# Swapping residues in a minibinder against an N-acetyltransferase

Target, an N-acetyltransferase from Pseudomonadota: MIEWRFRDATEDDFEPLLAIRIDVMREHLERVFRYKPSRARRIFREHFAEPGMRAIMIEGELGGCVAFRKGADAIKLDSFYLHRRHHNSGLGTIILKVLLAEADAAGLPVRLDVLTGSKADRFYLRHGFVKLSEDEIEGHYERPPPPPAGAPPPITGEE

Starting minibinder: GFTEEEKKIMKEVREVLEEIKKDIKNSSDELMDKLFNLYKKHPHLVKEVIKEMGDPKLKEYFKVYRAFNKGMMFFPARDID

Predicted starting complex, target first:
């Protein structure tokens, strides 16, 4: 089993994480529009500056990131990128489950956005998310919090 | 129904998107920034114009643009269990 952990992202992580983001998006960036390193950096700087960015350390090395943005009413997940060498390993699922358990402990729903037509929706639906809304570009998903600990037994026999 | 102010904004959005459509790969930074600022202020109007235009390449352009310029969950097809 591969060792991994979260830590808060720091300024030293900016350039390595930007490189990971560009690498995992490269095929889309080159196919769709002209890629410019300075524009990519400027955009990521804005996103990186928002609270909740976490580094994902894998076997002692920086291996990716995820934004876990805790608000008053919900947790927003976004910007989940793993270095390509960690793709198709099951690690992304393991990390997501840990994030969802943290949200459950906080008693907050989790929200995220998925591009319309992406196969990613199957994955999130499997983990308790429901689609709240959708348009031509993206779907908005929410996973409700669990009921409070010690909830009374379900009412039997009636619907 | 959209208000007259909303229709004015949608006209501006359409003009920007029509310019991008002329040469999707070589969109200027000014056009991309203009689209980004319009999207930040009026996200549903931008999406409505994209829907009205009905251009599949423009829709894909905006999906990649949206994923790259704003936080989006990872593309899980590459992280299959």
């Amino acid at each position: 089993m591969i060792e991994w952990r979260f830590r808060d992202a720091t300024e030293d992580d900016f350039e390595p994480l930007l490189a990971i983001r560009i690498d995992v998006m490269r095929e889309h960036l080159e196919r769709v529009f002209r890629y410019k390193p300075s524009r990519a950096r400027r955009i990521f700087r804005e996103h990186f500056a928002e609270p909740g960015m976490r580094a994902i350390m894998i076997e002692g090395e920086l291996g990716g990131c995820v934004a876990f943005r805790k608000g008053a009413d919900a947790i927003k997940l976004d910007s989940f990128y793993l270095h390509r060498r960690h793709h198709n390993s099951g690690l992304g699922t393991i990390i997501l489950k840990v994030l969802l358990a943290e949200a459950d402990a906080a008693g907050l729903p989790v929200r995220l956005d998925v591009l319309t037509g992406s196969k990613a929706d199957r994955f999130y639906l499997r983990h308790g998310f429901v689609k709240l809304s959708e348009d031509e570009i993206e779907g908005h998903y929410e996973r409700p919090p669990p009921p409070p600990a010690g909830a009374p037994p379900p009412i039997t026999g009636e619907e | 129904g959209f208000t007259e102010e909303e229709k004015k904004i949608m006209k501006e959005v359409r003009e920007v998107l029509e310019e991008i459509k002329k040469d999707i790969k070589n969109s200027s930074d000014e056009l991309m920034d203009k689209l980004f600022n319009l999207y930040k202020k009026h996200p549903h109007l931008v999406k409505e114009v994209i829907k009205e235009m009905g251009d599949p390449k423009l829709k894909e352009y905006f999906k990649v643009y949206r994923a790259f310029n704003k936080g989006m969950m990872f593309f899980p097809a590459r992280d299959i269990d």

All structures and binding effects here were computed, and none was measured.

## Step 1: Met32 to Leu, Met73 to Ala, Asp79 to Phe

Binder Met32 touched target Phe33 and Arg39, Met73 lay among target Leu77, Asp78, Phe80, Leu112 and Tyr124, and Asp79 grazed target His87. The variant's predicted grip was no tighter or looser, so the parent sequence stayed. Leu32 kept only target Arg39 and Ala73 only Leu112, suggesting that the lost packing was dispensable or offset.

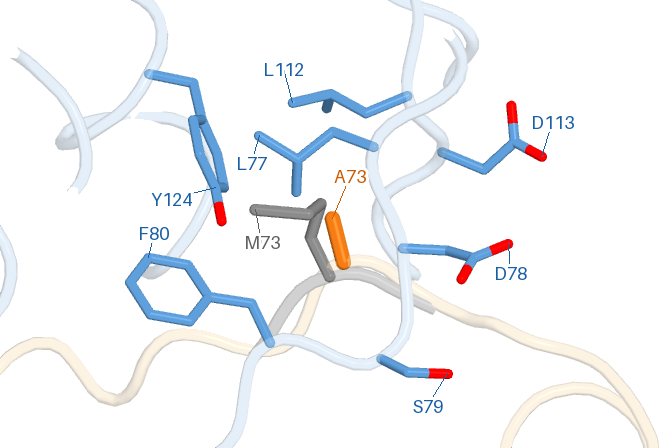
Met73 to Ala near target Leu77, Phe80 and Leu112, with the old side chain gray, the new orange and target residues blue. Each close-up shows one of several predicted models, with close polar atoms joined by dashes; only those that persist from model to model count as bonds in the text.

## Step 2: Asp79 to Phe

Binder Asp79, which grazed target His87, was next swapped alone. The modelled complex held about as before, and the swap was set aside. Phe79 found no lasting partner, which may explain why the ring added nothing.

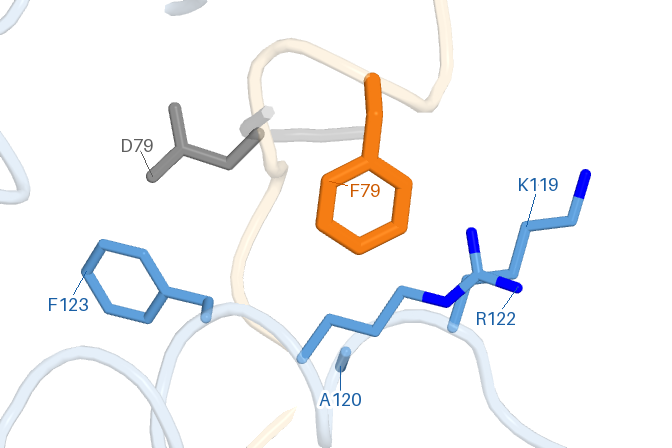
Asp79 to Phe near target Lys119 and Phe123, with the old binder laid onto the new pose.

## Step 3: Ala67 to Leu

Ala67, in the binder's fourth helix, rested against target Leu115. With leucine there, the predicted hold was essentially unchanged, and alanine stayed. Leu67 also reached target Met25 and His28, but contacts lost elsewhere with target Glu138 may have cancelled any benefit.

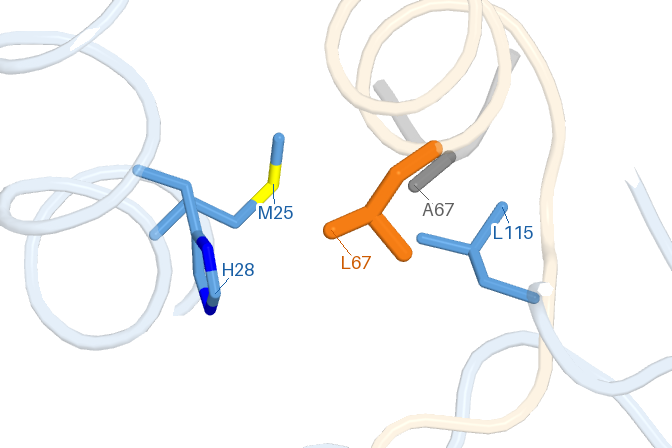
Ala67 to Leu beside target Met25, His28 and Leu115.

## Step 4: Lys47 to His, Met72 to Ile, Asp79 to Leu

Binder Lys47 formed salt bridges with target Asp135 and Glu138, Met72 lay along target Asp113, Val114 and Leu115, and Asp79 brushed target His87. The variant showed a loss in predicted affinity and was dropped. It could not be placed reliably on the target, so contacts offered no explanation.

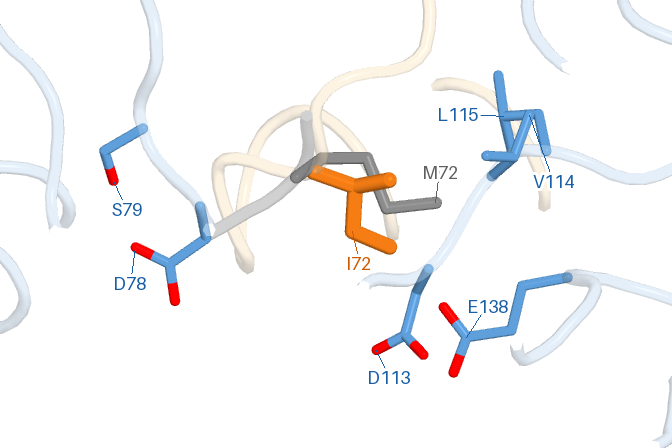
Met72 to Ile with target Asp113, Val114 and Leu115.

## Step 5: Lys25 to Glu, Phe75 to Trp, Ile80 to Tyr

Among these binder loop residues, only Lys25 had a steady contact, a backbone hydrogen bond with target Arg34. In the variant, the computed hold was weaker, and the parent sequence stayed. The binding geometry was too uncertain to reveal why.

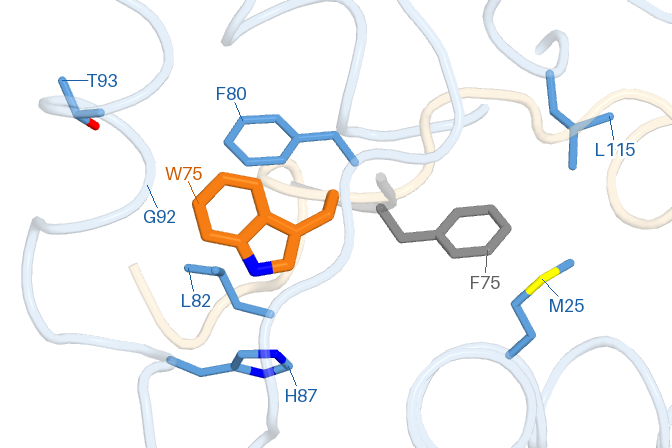
Phe75 to Trp with target Met25, Phe80 and His87.

## Step 6: Phe74 to Gly

Phe74, in the binder's C-terminal loop, leaned on target Phe80 and Tyr81. The glycine variant's predicted grip was tighter, and it became the parent sequence. Gly74 merely skimmed target Ser118 and Ala120, so the benefit probably came from letting the loop settle differently, with less bulk and a freer backbone.

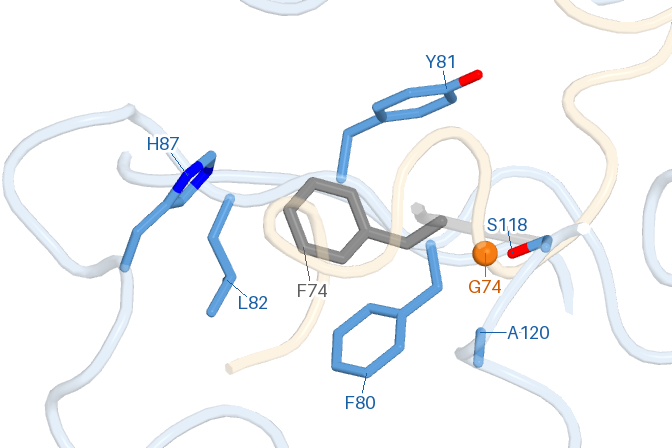
Phe74 to Gly with target Phe80, Tyr81, Ser118 and Ala120.

## Step 7: Met73 to Ala, Gly74 to Ala, Arg78 to Ser

Binder Met73 and Gly74 now touched the target only lightly, while Arg78 sat near the like charge of target Arg84. Owing to these swaps, the modelled complex weakened, and none was kept. Ser78 removed that repulsion, but Ala73 had no stable contact, and Ala74 may have restricted the loop.

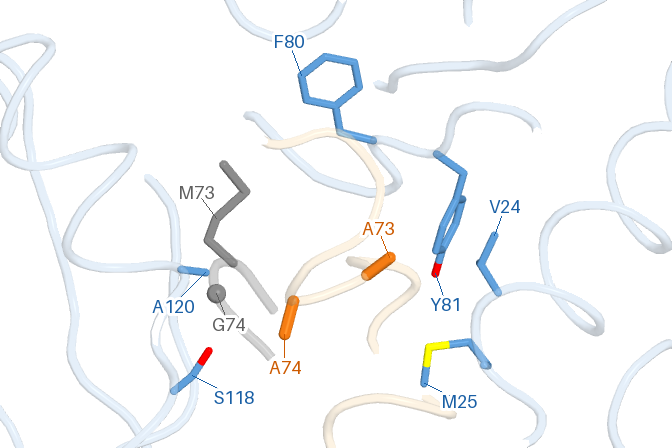
Met73 to Ala and Gly74 to Ala near target Ser118 and Ala120, with the old binder laid onto the new pose.

## Step 8: Asn26 to Trp, Phe68 to Leu, Met73 to Arg

Binder Asn26 grazed target Arg34, Phe68 nestled among target Arg21, Ile22, Met25, Leu29, Ala40 and Ile43, and Met73 brushed target Asp78. With these swaps, the predicted hold loosened, so the parent sequence stayed. Trp26 lay against target Arg34, and Leu68 reached fewer partners. Arg73 paired with target Asp78 but approached target Lys76, a possible source of repulsion.

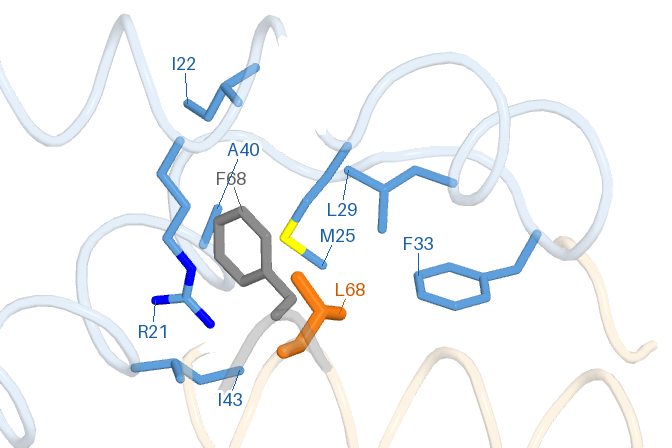
Phe68 to Leu among target Met25, Leu29, Phe33 and Ile43.

## Step 9: Tyr65 to Leu, Asp79 to Leu, Asp81 to Gln

Binder Tyr65 touched target Ile43, Asp79 skimmed target Leu82 and His87, and Asp81 grazed target Asn88. The variant showed a gain in predicted affinity and became the parent sequence. Leu65 met target Phe33, Leu79 settled against target Phe80, Tyr81, Leu82 and His87, and Gln81 made a backbone hydrogen bond with target Gly90. A less acidic tail plausibly suited this largely nonpolar patch, though no swap was isolated.

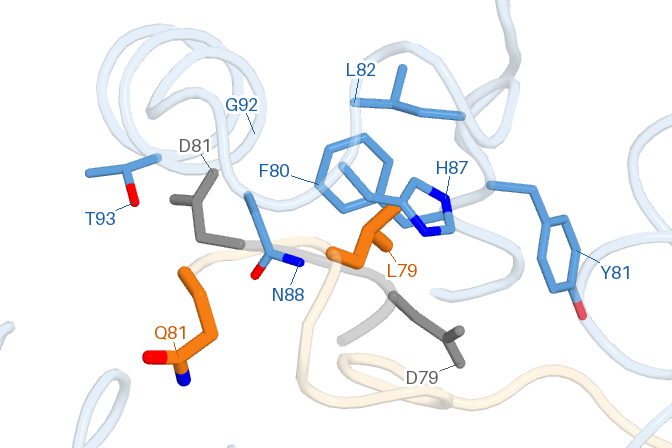
Asp79 to Leu and Asp81 to Gln near target Phe80, Tyr81, His87 and Asn88.

## Step 10: Met32 to Tyr, Met72 to Leu, Leu79 to Val

Binder Met32 touched target Phe33 and Arg39, Met72 lay along the target's Asp113 strand, and Leu79 covered the patch around target Tyr81. In this variant, the computed hold was far weaker, and it was discarded. Tyr32 traded target Phe33 for Ile43, Leu72 lost a backbone hydrogen bond with target Ser79, and Val79 lost target Phe80 and Tyr81. Poorer fit at several sites may have added up.

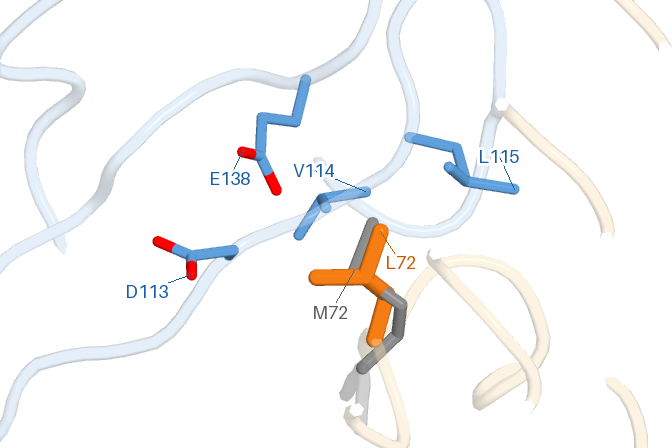
Met72 to Leu beside target Asp113, Val114 and Leu115.

## Step 11: Arg66 to Val

Arg66, in the binder's fourth helix, formed salt bridges with target Asp113 and Glu138. The valine variant's predicted grip was tighter, and the swap was carried forward. Val66 hardly reached target Glu138, but binder Ala67 gained contact with target Leu115, and binder Ser27 and Met32 with target Lys36. Better overall seating may have outweighed the lost charge pairs.

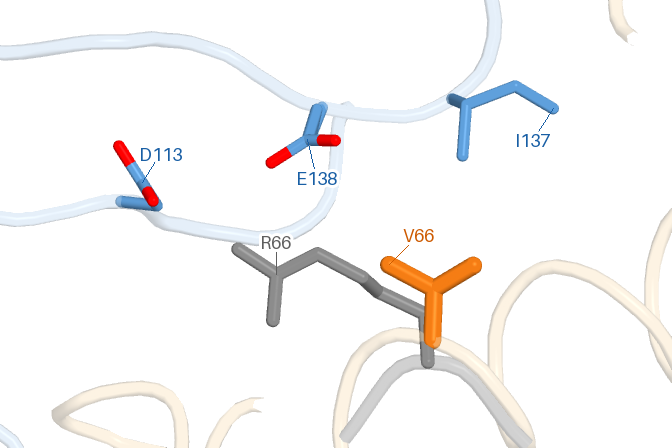
Arg66 to Val near target Asp113, Ile137 and Glu138.

## Step 12: Asp33 to Thr, Phe62 to Asn, Leu79 to Lys

Binder Asp33 paired with target Arg39 and Arg42, Phe62 rested on target Ile137, and Leu79 on target Tyr81 and His87. Owing to these swaps, the modelled complex weakened, and the parent sequence stayed. Thr33 offered only a hydrogen bond to target Arg39, and Asn62 scarcely reached target Ile137. A salt bridge from Lys79 to target Glu27 apparently could not compensate.

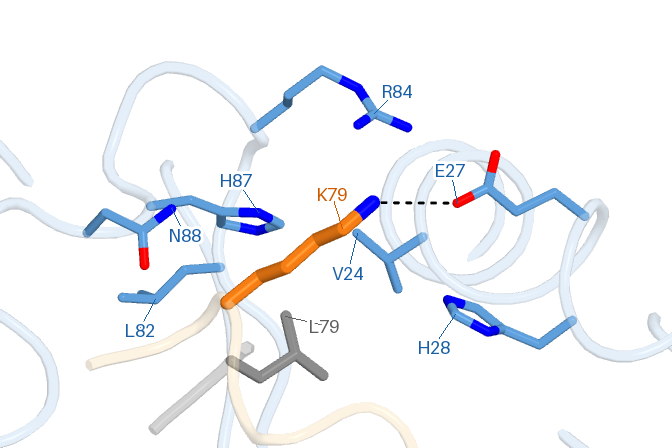
Leu79 to Lys near target Glu27, Arg84 and His87.

## Step 13: Lys25 to Tyr, Val66 to Leu, Leu79 to Phe

Binder Lys25 shared a backbone hydrogen bond with target Arg34, Val66 grazed target Glu138, and Leu79 touched target Tyr81 and His87. With these swaps, the predicted hold tightened, giving a new parent sequence. Tyr25 kept that bond and spread over target Glu30, Val32, Phe33 and Arg34, Phe79 added target Phe80, and Leu66 stayed peripheral. Broader aromatic packing was a plausible cause, though individual contributions were unresolved.

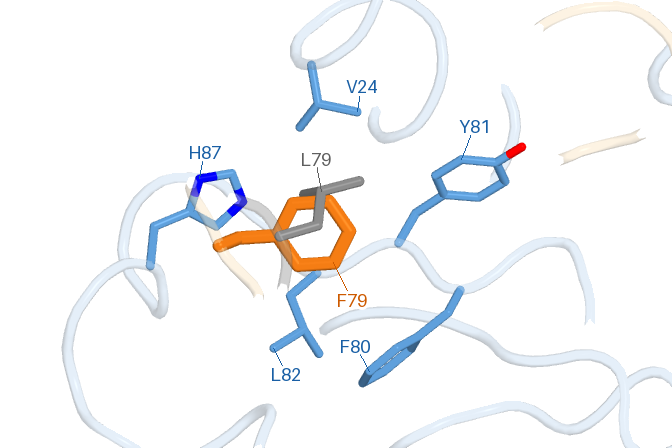
Leu79 to Phe beside target Phe80, Tyr81 and His87.

## Step 14: Phe68 to Glu, Ala77 to Phe, Ile80 to Leu

Binder Phe68 sat among target Met25, Leu29 and Ile43, Ala77 brushed target Ala120, and Ile80 touched target Phe123 and Tyr124. The variant showed no clear change in predicted affinity and was not kept. Glu68 lost target Met25 but paired with target Arg39, Phe77 reached target Phe123, and Leu80 added target Phe80. Gains and losses may have balanced.

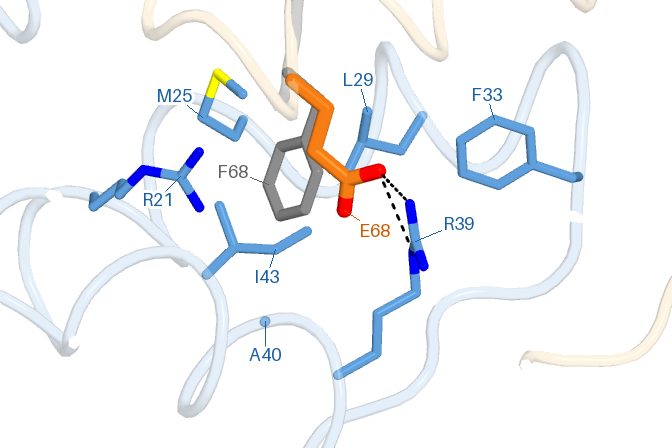
Phe68 to Glu among target Met25, Leu29, Arg39 and Ile43.

## Step 15: Lys63 to Phe

Lys63, in the binder's fourth helix, lay across target Leu115 and Ile137 and hydrogen-bonded to the backbone of target Thr116. In the phenylalanine variant, the computed hold was weaker, so lysine stayed. The ring preserved the packing but could not donate the hydrogen bond, the likely reason for the loss.

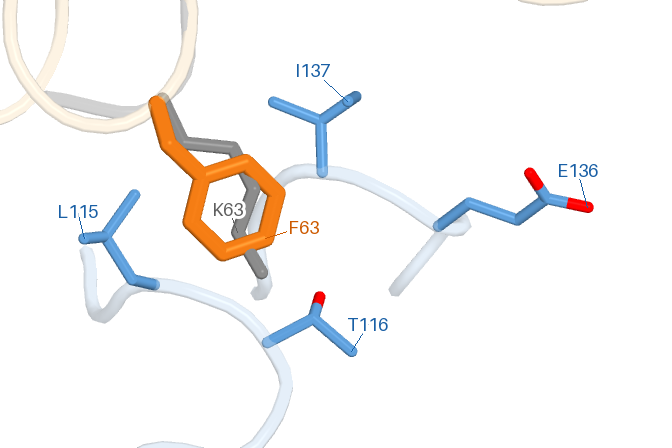
Lys63 to Phe beside target Leu115, Thr116 and Ile137.

## Step 16: Asp33 to Trp, Glu60 to Met, Pro76 to Tyr

Binder Asp33 bridged target Arg39 and Arg42, Glu60 skimmed target Val32, and Pro76 rested on target His28. The variant's predicted grip was far looser, and it was dropped. Trp33 replaced the salt bridges with packing, Met60 remained marginal, and Tyr76 shifted to target Val24 and Tyr81. Lost charge pairing and a rearranged loop may both have contributed.

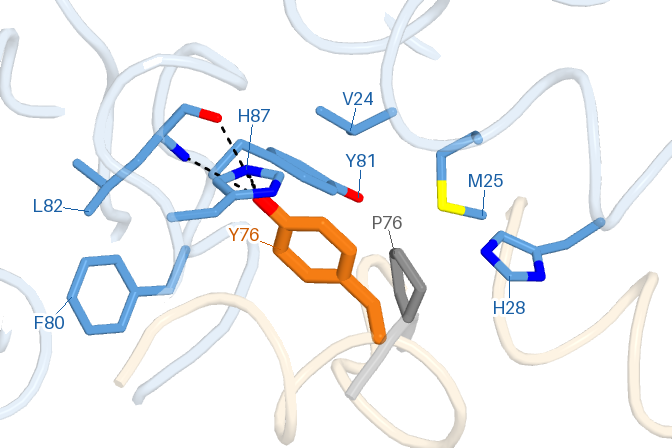
Pro76 to Tyr near target Val24, His28 and Tyr81.

## Step 17: Asp33 to Trp, Lys47 to His, Lys63 to Leu

Binder Asp33 paired with target Arg39 and Arg42, Lys47 with target Asp135 and Glu138, and Lys63 with the backbone of target Thr116. Owing to these swaps, the modelled complex weakened greatly, and the parent sequence stayed. Trp33 lay against target Arg42 and Ile43, His47 hydrogen-bonded to target Asp135, and Leu63 kept only target Ile137. These were probably poor substitutes for the charged side chains.

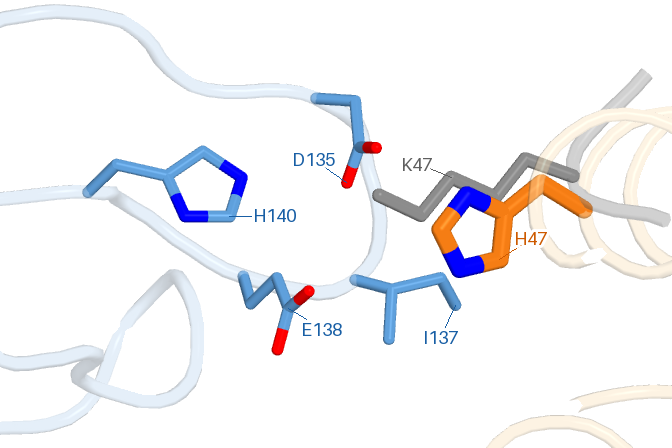
Lys47 to His near target Asp135, Ile137 and Glu138.

## The resulting design

The best design came from step 13 and was predicted to bind far better than the start. It carried Lys25 to Tyr, Tyr65 to Leu, Arg66 to Leu, Phe74 to Gly, Asp79 to Phe and Asp81 to Gln.

Final sequence: GFTEEEKKIMKEVREVLEEIKKDIYNSSDELMDKLFNLYKKHPHLVKEVIKEMGDPKLKEYFKVLLAFNKGMMGFPARFIQ

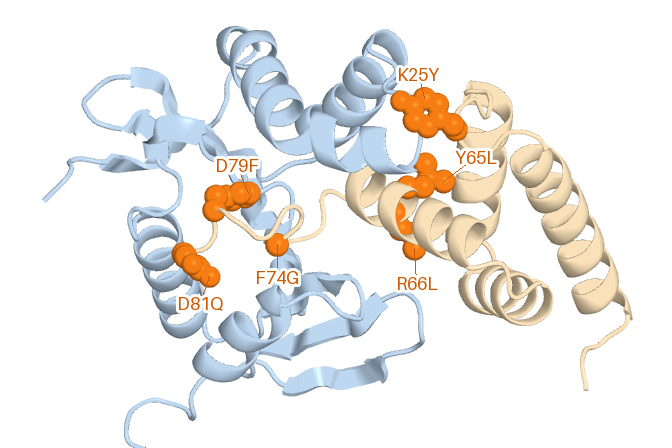
The final complex, with the target pale blue, the binder pale orange and side chains that differ from the start as orange spheres.

## What this target wanted from a binder

The predictions favored nonpolar packing framed by specific polar contacts. On the binder, these were an acidic Asp33 facing target Arg39 and Arg42, a basic Lys47 facing target Asp135 and Glu138, and Lys63 donating a hydrogen bond to target Thr116. Of these, only Lys63 was tested alone. Binder Met32, Phe62, Phe68, Met72 and Met73 supplied packing, although positions 68 and 73 tolerated change in some combinations.

Single swaps favored glycine over phenylalanine at binder position 74 and valine over arginine at 66, where leucine also fitted. Aromatic residues at 25 and 79, Leu65 and Gln81 were favored only in groups, and Phe79 added nothing to the starting design. The predictions argued against combinations that stripped the polar anchors or placed branched side chains at 72, even when new contacts appeared elsewhere.